The target is the CS domain of the Arabidopsis thaliana co-chaperone p23-1: SRHPEVKWAETTEKIFLTVVLADTKDTKVNLDPEGVFDFSAKVGPENHVYELKLELADKVNVEESKINIGERSIFCIIEKAEPERWNKLL

The starting design is a 66-residue minibinder: SREELREMLQEEFDWFIDIIDEYGESDDEEFIIHFVFNGVEYTLTGTRAEIRASAEELIAEILANN

Co-folded model of the target and the binder:
């Protein structure tokens, strides 16, 4: 499988994570409280598979987090379980 | 090409600026932007204005070295 590019930013309370992948199909996104972010999708007529698994730096609040699957990317607003600066994504 | 690289970098930082504009609570709120180019991690920290200025400087530096 292929690995999509990711971009991210943070505030004290949130992580903004974008998976740079356009026109995805069969898109699956999972986030658990321990900070495991699991992504898979298919792209194009040949159904090329893209996968990504990230073990984030700290615990998250899944219930308050939001995932948006868009045409040009998958955008996630991940709430930190403890509001503090991570300074690293993983 | 250099012109294509400039455009790509500008679009990258415009994306971060859009996040700050949409989710910033005040002009004084600080964001931390994490950017990777050619395997090198860059971090920009500050308010919207500070990050915008730093991004312009970083783009110019990357273009000068590539």
């Amino acid at each position: 499988s292929r690995h999509p590019e990711v971009k991210w930013a943070e505030t004290t309370e949130k992580i903004f994570l974008t998976v740079v992948l356009a026109d995805t199909k069969d898109t699956k996104v999972n986030l658990d409280p321990e900070g495991v972010f699991d992504f898979s999708a298919k792209v194009g007529p040949e159904n090329h598979v893209y996968e990504l698994k990230l073990e984030l730096a700290d615990k998250v609040n899944v219930e308050e987090s939001k995932i948006n699957i868009g045409e040009r990317s998958i955008f996630c607003i991940i709430e930190k379980a403890e509001p503090e600066r991570w300074n690293k994504l993983l | 090409s250099r012109e294509e690289l400039r455009e790509m970098l500008q679009e990258e930082f415009d994306w971060f600026i859009d996040i700050i504009d949409e989710y910033g609570e005040s002009d004084d709120e600080e964001f931390i932007i994490h950017f990777v180019f050619n395997g090198v991690e860059y971090t920009l920290t500050g308010t919207r204005a500070e990050i915008r200025a730093s991004a312009e400087e970083l783009i110019a530096e990357i273009l000068a070295n590539n």

The site lies along a target β-sheet. Ile32 and His34, in the binder's first strand, form backbone hydrogen bonds with target Glu10 and Trp8. The binder's first helix covers target Lys7, Ala9 and Thr18 and a hydrophobic patch of Phe16, Phe75 and Ile77.

Nothing here is measured: every structure and outcome is a prediction. Each variant edits the reference, the best binder so far, beginning with the starting design.

## Variant 1

What does E12S+E30P+F31W do to the starting design? The modelled interface improves slightly, and this becomes the reference.

In the binder's strand, the larger Trp31 keeps phenylalanine's contacts with target Thr11 and Phe16 and adds Ala9. Pro30, in the preceding loop, meets target Arg85. On the helix, Ser12 gives up a salt bridge to target Lys7 but removes a negative charge near target Glu5. Binder His34 loses its hydrogen bond to target Glu10. No single edit can be credited.

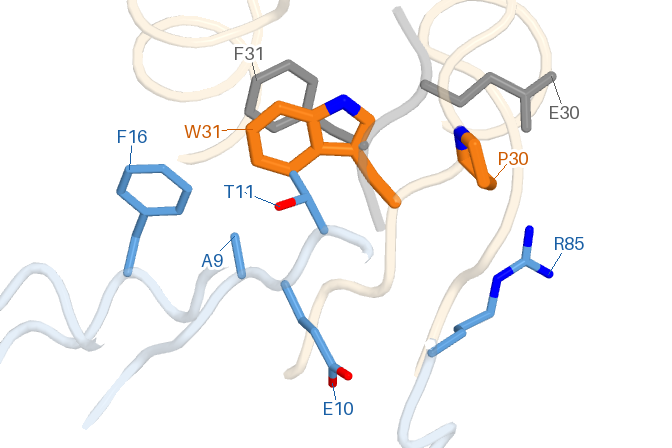
F31W and E30P, old side chains gray and new ones orange, with target Ala9, Glu10, Thr11, Phe16 and Arg85 in blue. Throughout, dashed lines are the polar contacts of just the one model drawn; the text goes by what most predictions agree on, which may be fewer bonds.

## Variant 2

How does the helix edit F16L fare? It gives a poorer predicted binder.

Binder Phe16 lies against target Lys7, Trp8 and Ala9, whereas leucine misses Ala9. Both are hydrophobic, but the broad ring probably covers this stretch of strand better.

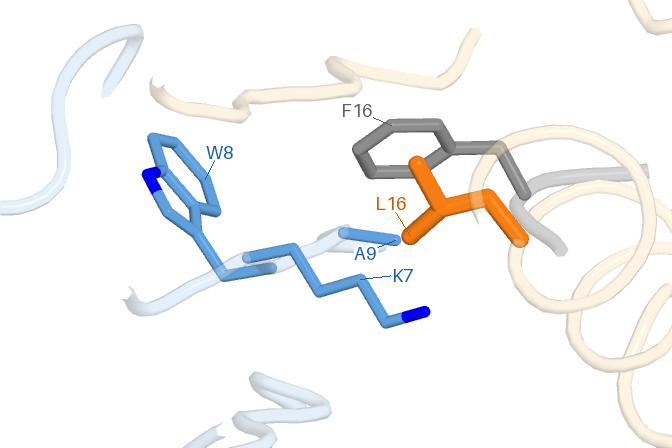
F16L beside target Lys7, Trp8 and Ala9.

## Variant 3

What follows from W31K in the first strand? The modelled interface deteriorates sharply.

Binder Trp31 covers target Ala9, Thr11 and Phe16. With lysine, the binder cannot be placed reliably, so its new contacts are unknown. A flexible, charged side chain is probably ill suited to this largely nonpolar surface.

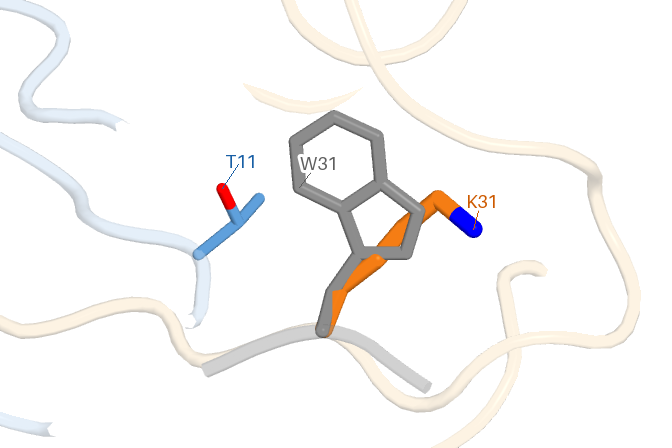
W31K near target Thr11, with the old binder laid onto the new pose.

## Variant 4

What is the effect of Y23N on the helix? It is predicted to diminish binding.

Binder Tyr23 spans target Phe16 and Ile77, while asparagine reaches only Phe16. The short, polar side chain likely leaves more of the hydrophobic patch uncovered.

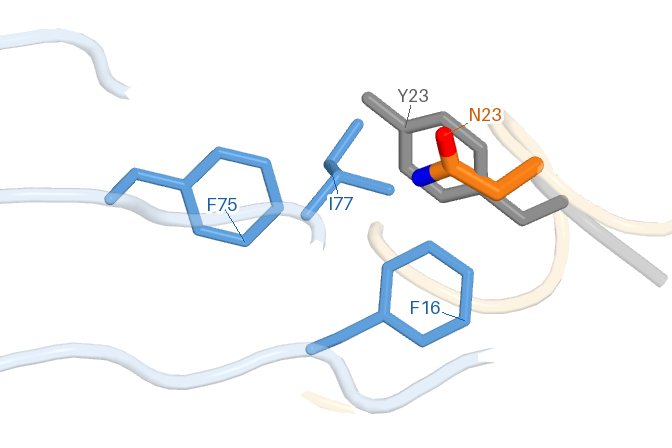
Y23N facing target Phe16, Phe75 and Ile77.

## Variant 5

How does the strand edit I32R compare? It is predicted to boost binding greatly and joins the reference.

Binder Ile32 rests against target Trp8, Glu10, Arg85 and Asn87. Arginine keeps the backbone pairing with target Glu10 and adds a salt bridge to it, a hydrogen bond to the Lys88 backbone and contact with Leu89. Binder Pro30 now meets target Leu89 and Leu90. Arginine's length and positive tip seem to let it engage the target's strand and loop together.

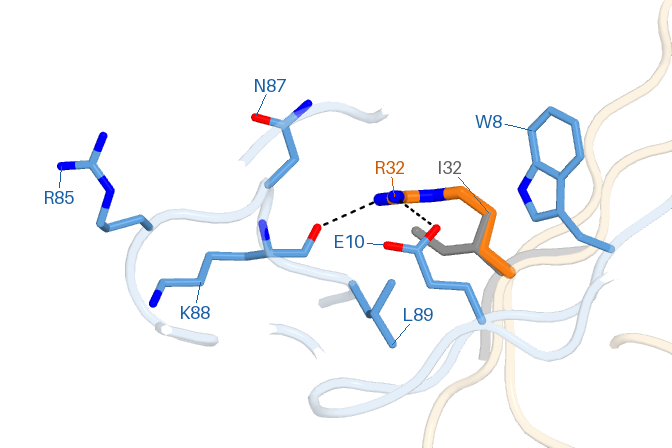
I32R among target Trp8, Glu10, Arg85, Asn87, Lys88 and Leu89.

## Variant 6

What happens with W15Y+R32V+T45S? The result is a poorer predicted binder.

Binder Val32 keeps the strand pairing but loses the salt bridge and the links to target Lys88 and Leu89. On the helix, Tyr15 gains a hydrogen bond to target Thr18 but lacks tryptophan's contact with Phe75. Position 45, in the binder's second strand, only grazes the target either way. The losses at 15 and 32 could both contribute.

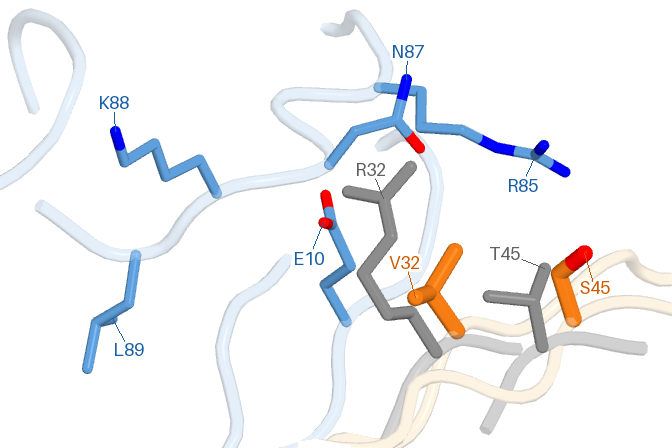
R32V and T45S with target Glu10, Arg85, Asn87, Lys88 and Leu89.

## Variant 7

Where does W15D+Y23L+R32N lead? The modelled interface deteriorates severely.

No dependable bound arrangement emerges. The edits remove two helix aromatics that share target Phe75, along with the arginine paired with target Glu10. Losing both kinds of interaction may explain the result, though their shares cannot be separated.

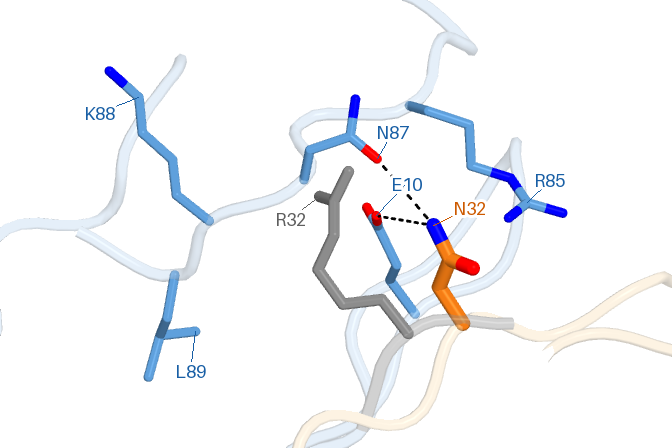
R32N with target Glu10, Arg85, Asn87, Lys88 and Leu89.

## Variant 8

How does S12W+P30I+I33M perform? It is a much poorer predicted binder.

In the binder's loop, Ile30 contacts target Arg85 in place of Leu89 and Leu90, and binder Arg32 loses its bond to target Lys88. Trp12 on the helix gains packing against target Lys7, while Met33 in the strand touches target Ala9 as isoleucine does. The altered loop contacts may matter, but no edit is isolated.

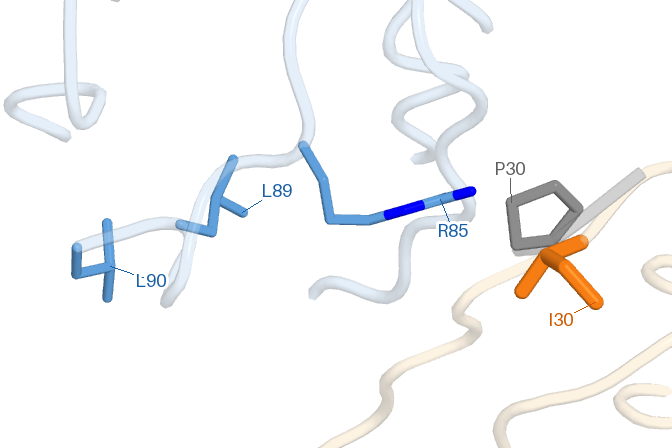
P30I near target Arg85, Leu89 and Leu90.

## Variant 9

What does the loop edit E29Y bring? It is predicted to diminish binding greatly.

Binder Glu29 only brushes target Thr11; tyrosine rests on it and hydrogen-bonds to Glu13. Binder Glu11 also gains a salt bridge to target Arg72. However, binder Pro30 leaves both target leucines, and Arg32 loses its bond to target Lys88. The gains may come with an unfavorable shift of the binder.

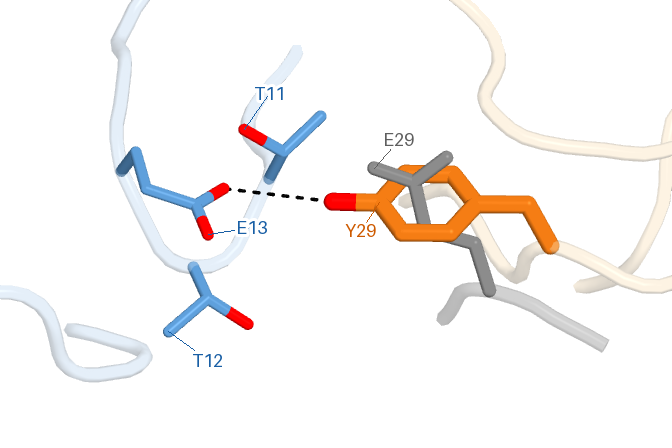
E29Y beside target Thr11, Thr12 and Glu13.

## Variant 10

What comes of P30V in the same loop? Predicted binding is about unchanged, and the reference keeps proline.

Valine gives up target Leu89 and Leu90 and merely skims Glu10 and Thr11. Binder Arg32 loses target Lys88 and Leu89 but settles against Glu10 and Leu90, which may compensate. Losing those particular loop contacts is therefore not always costly.

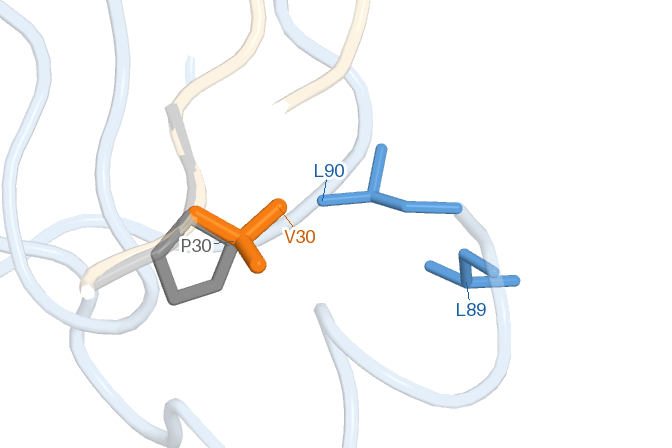
P30V with target Leu89 and Leu90.

## Variant 11

How does V36P in the first strand fare? The modelled interface improves, making this the reference.

Binder Val36 hardly reaches target Glu5, whereas proline sits against both Glu5 and Lys7. Target Glu10 also gains packing from binder Arg32 and a hydrogen bond from binder His34. Proline often disrupts strands, but here it lies beyond the paired positions 32 and 34, where its rigid ring may help seat the binder.

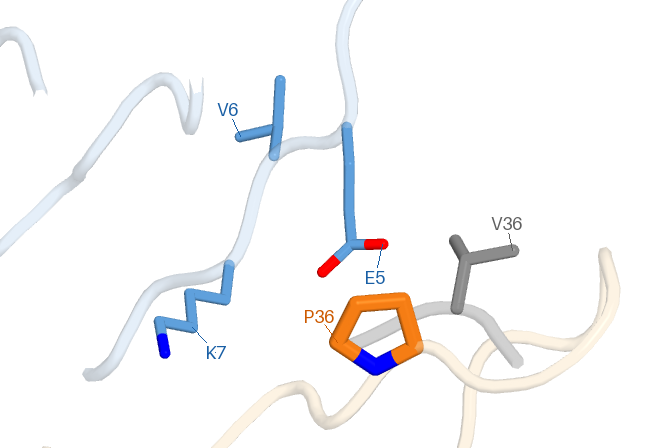
V36P beside target Glu5, Val6 and Lys7.

## Variant 12

What does R32V do alone? It makes a far poorer predicted binder.

Valine retains the backbone bond to target Glu10 and touches Arg85, but the salt bridge, the Lys88 bond and the Leu89 contact disappear. Since strand pairing survives, this single edit points to the arginine side chain as the important feature.

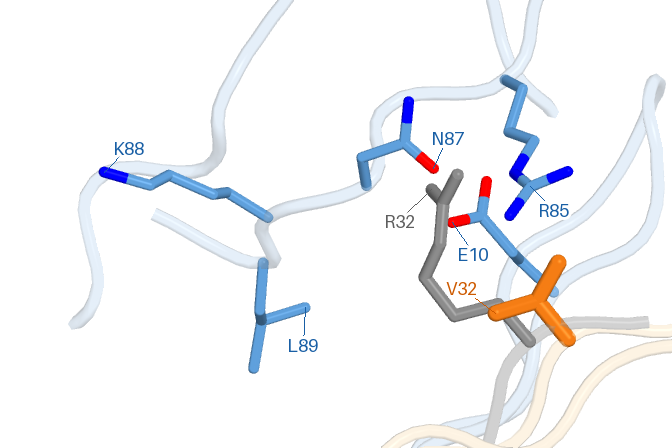
R32V with target Glu10, Arg85, Asn87, Lys88 and Leu89.

## Variant 13

What if P30E restores the starting loop residue? The modelled interface deteriorates greatly.

Glutamate leaves target Leu89 and Leu90 and lightly touches Glu10 and Thr11, while binder Arg32 switches its hydrogen bonding from the target's Lys88 backbone to those of Trp86 and Leu89. Valine gives up the same leucines without penalty in an earlier reference, so negative charge near target Glu10 is a plausible cause.

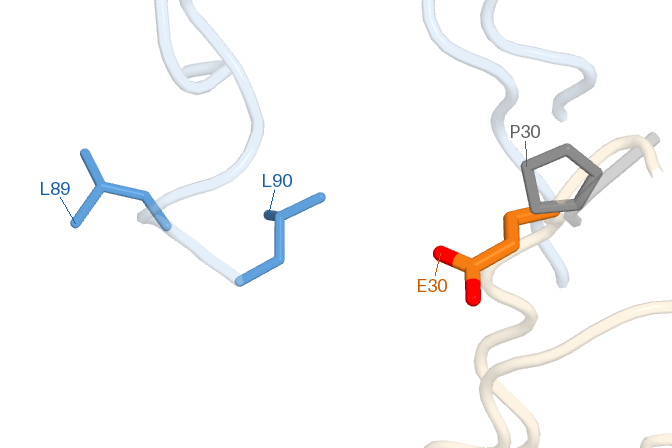
P30E with target Leu89 and Leu90.

## Variant 14

How does the strand edit H34F compare? It is predicted to diminish binding sharply.

Phenylalanine preserves histidine's backbone pairing and packing with target Trp8, but its ring cannot hydrogen-bond to Glu10. Binder Arg32 also loses its packing on target Glu10 and its bond to Lys88. Histidine's polar ring may help organize this cluster.

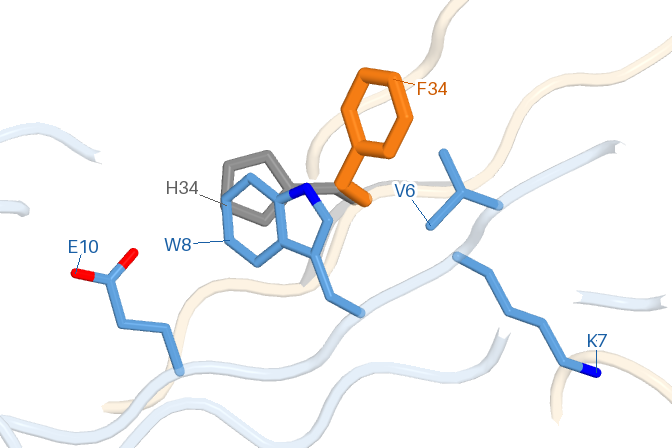
H34F beside target Val6, Lys7, Trp8 and Glu10.

## Variant 15

What results from M8G+E25K+R32V? This variant is a much poorer predicted binder.

Lys25, in the binder's loop, gains a salt bridge to target Glu13, but Val32 loses the one to target Glu10 and lies against Trp8 and Trp86. Binder position 8 makes no lasting contact, though glycine could loosen the helix. R32V alone causes a large decline, so it may suffice here.

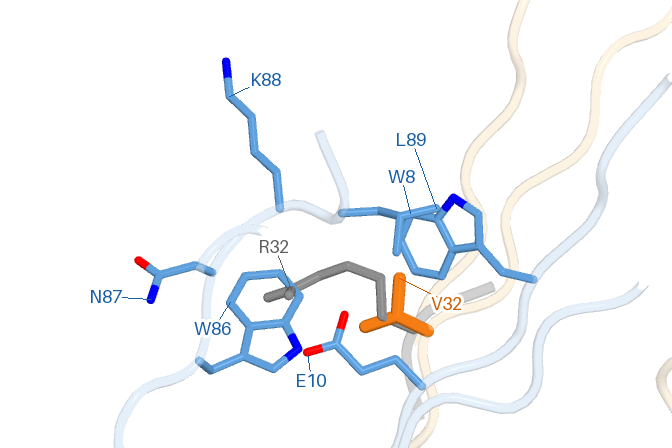
R32V among target Trp8, Glu10, Trp86, Asn87, Lys88 and Leu89.

## Variant 16

What is the effect of M8G+E11R+H34G? The modelled interface deteriorates.

Neither helix position contacts the target consistently, before or after. Binder Gly34 keeps the backbone bond to target Trp8 but has no side chain to cover that ring or bond to Glu10. This loss plausibly contributes. The contacts do not explain why the decline is milder than with H34F.

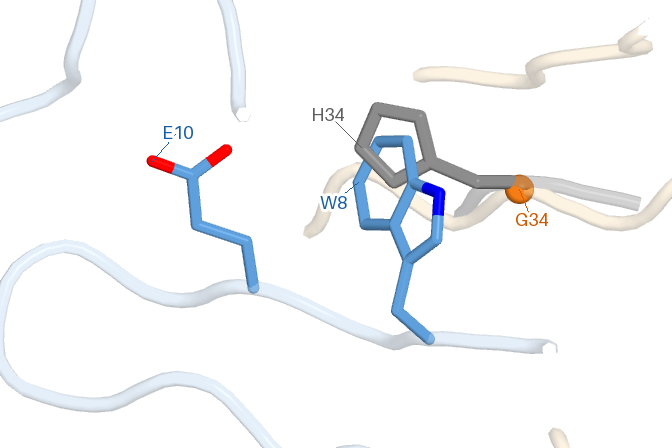
H34G beside target Trp8 and Glu10.

## Variant 17

How does Y23W on the helix turn out? It is predicted to diminish binding.

In this reference, binder Tyr23 touches target Phe16, Phe75 and Ile77. Tryptophan, although larger, misses Phe75, and binder Pro30 leaves the target leucines. Taken with Y23N, this suggests that the patch rewards a matching shape more than sheer bulk.

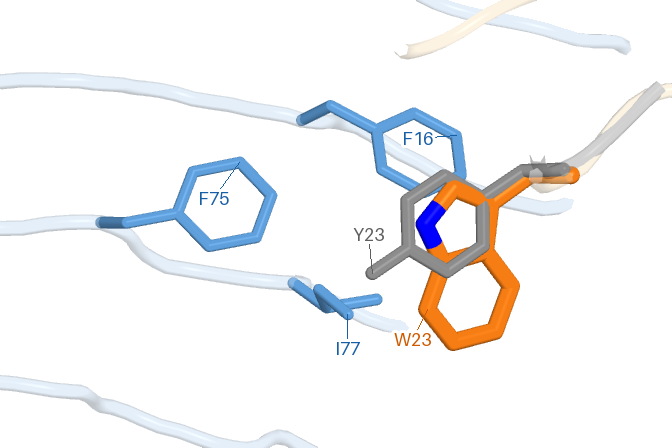
Y23W facing target Phe16, Phe75 and Ile77.

## Variant 18

What happens under R32V+H34G+T45S? The modelled interface deteriorates severely.

Both backbone bonds to the target strand persist, but the salt bridge and side-chain hydrogen bond to target Glu10 vanish, as does the bond to Lys88. Binder Ser45 loses threonine's glancing contact with target Leu89. Strand pairing again appears unable to make up for the missing side chains.

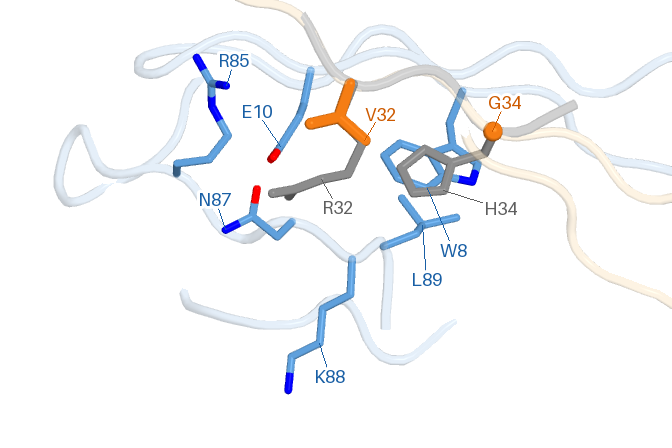
R32V and H34G with target Trp8, Glu10, Arg85, Asn87, Lys88 and Leu89.

## Variant 19

How does E29N+R32Y+T45I fare? It yields a far poorer predicted binder.

Binder Asn29 adds hydrogen bonds to target Thr12 and Glu13, and Ile45 just grazes target Arg85. Binder Tyr32 lies against target Glu10 and Arg85, without arginine's salt bridge or its links to Lys88 and Leu89. That loss is a likely contributor, although the edits are not tested separately.

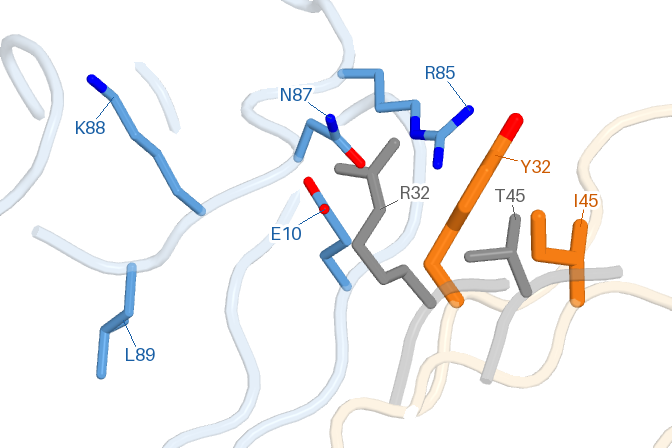
R32Y and T45I with target Glu10, Arg85, Asn87, Lys88 and Leu89.

## What the target wants

The best design is variant 11, carrying E12S+E30P+F31W+I32R+V36P, a far better predicted binder than the start: SREELREMLQESFDWFIDIIDEYGESDDEPWRIHFPFNGVEYTLTGTRAEIRASAEELIAEILANN

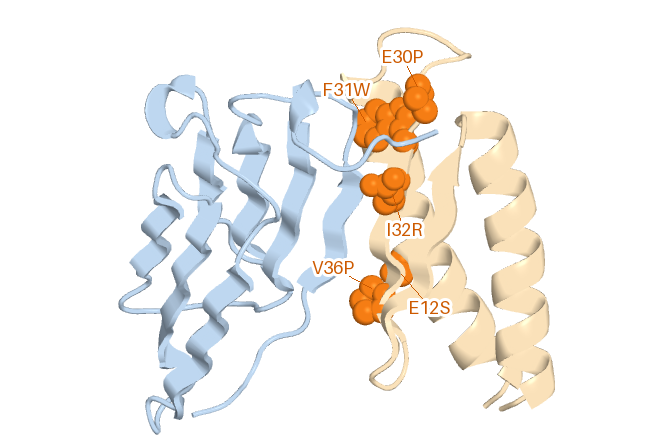
The final complex, target pale blue and binder pale orange, with side chains that differ from the start as orange spheres.

The predictions favor a binder strand that pairs with target Trp8 and Glu10 and supports that pairing with side chains. The clearest preference is arginine at binder position 32, which forms a salt bridge to target Glu10 and reaches the loop at Lys88 and Leu89. Histidine suits position 34, offering both a ring and a hydrogen bond. A large aromatic suits 31, and proline suits 36. At 30, proline and valine do about equally well where compared.

On the binder's helix, the predictions favor keeping Phe16 over the target strand and Tyr23 over the hydrophobic patch. Binder Trp15 and Ile19 complete that face, though neither is edited alone.

They disfavor lysine at binder position 31, glutamate at 30, tyrosine at 29, valine at 32 and phenylalanine at 34, as well as leucine at 16 and asparagine or tryptophan at 23. Extra polar contacts around target Glu13 bring no net predicted gain in these variants, each of which also disturbs or removes binder Arg32.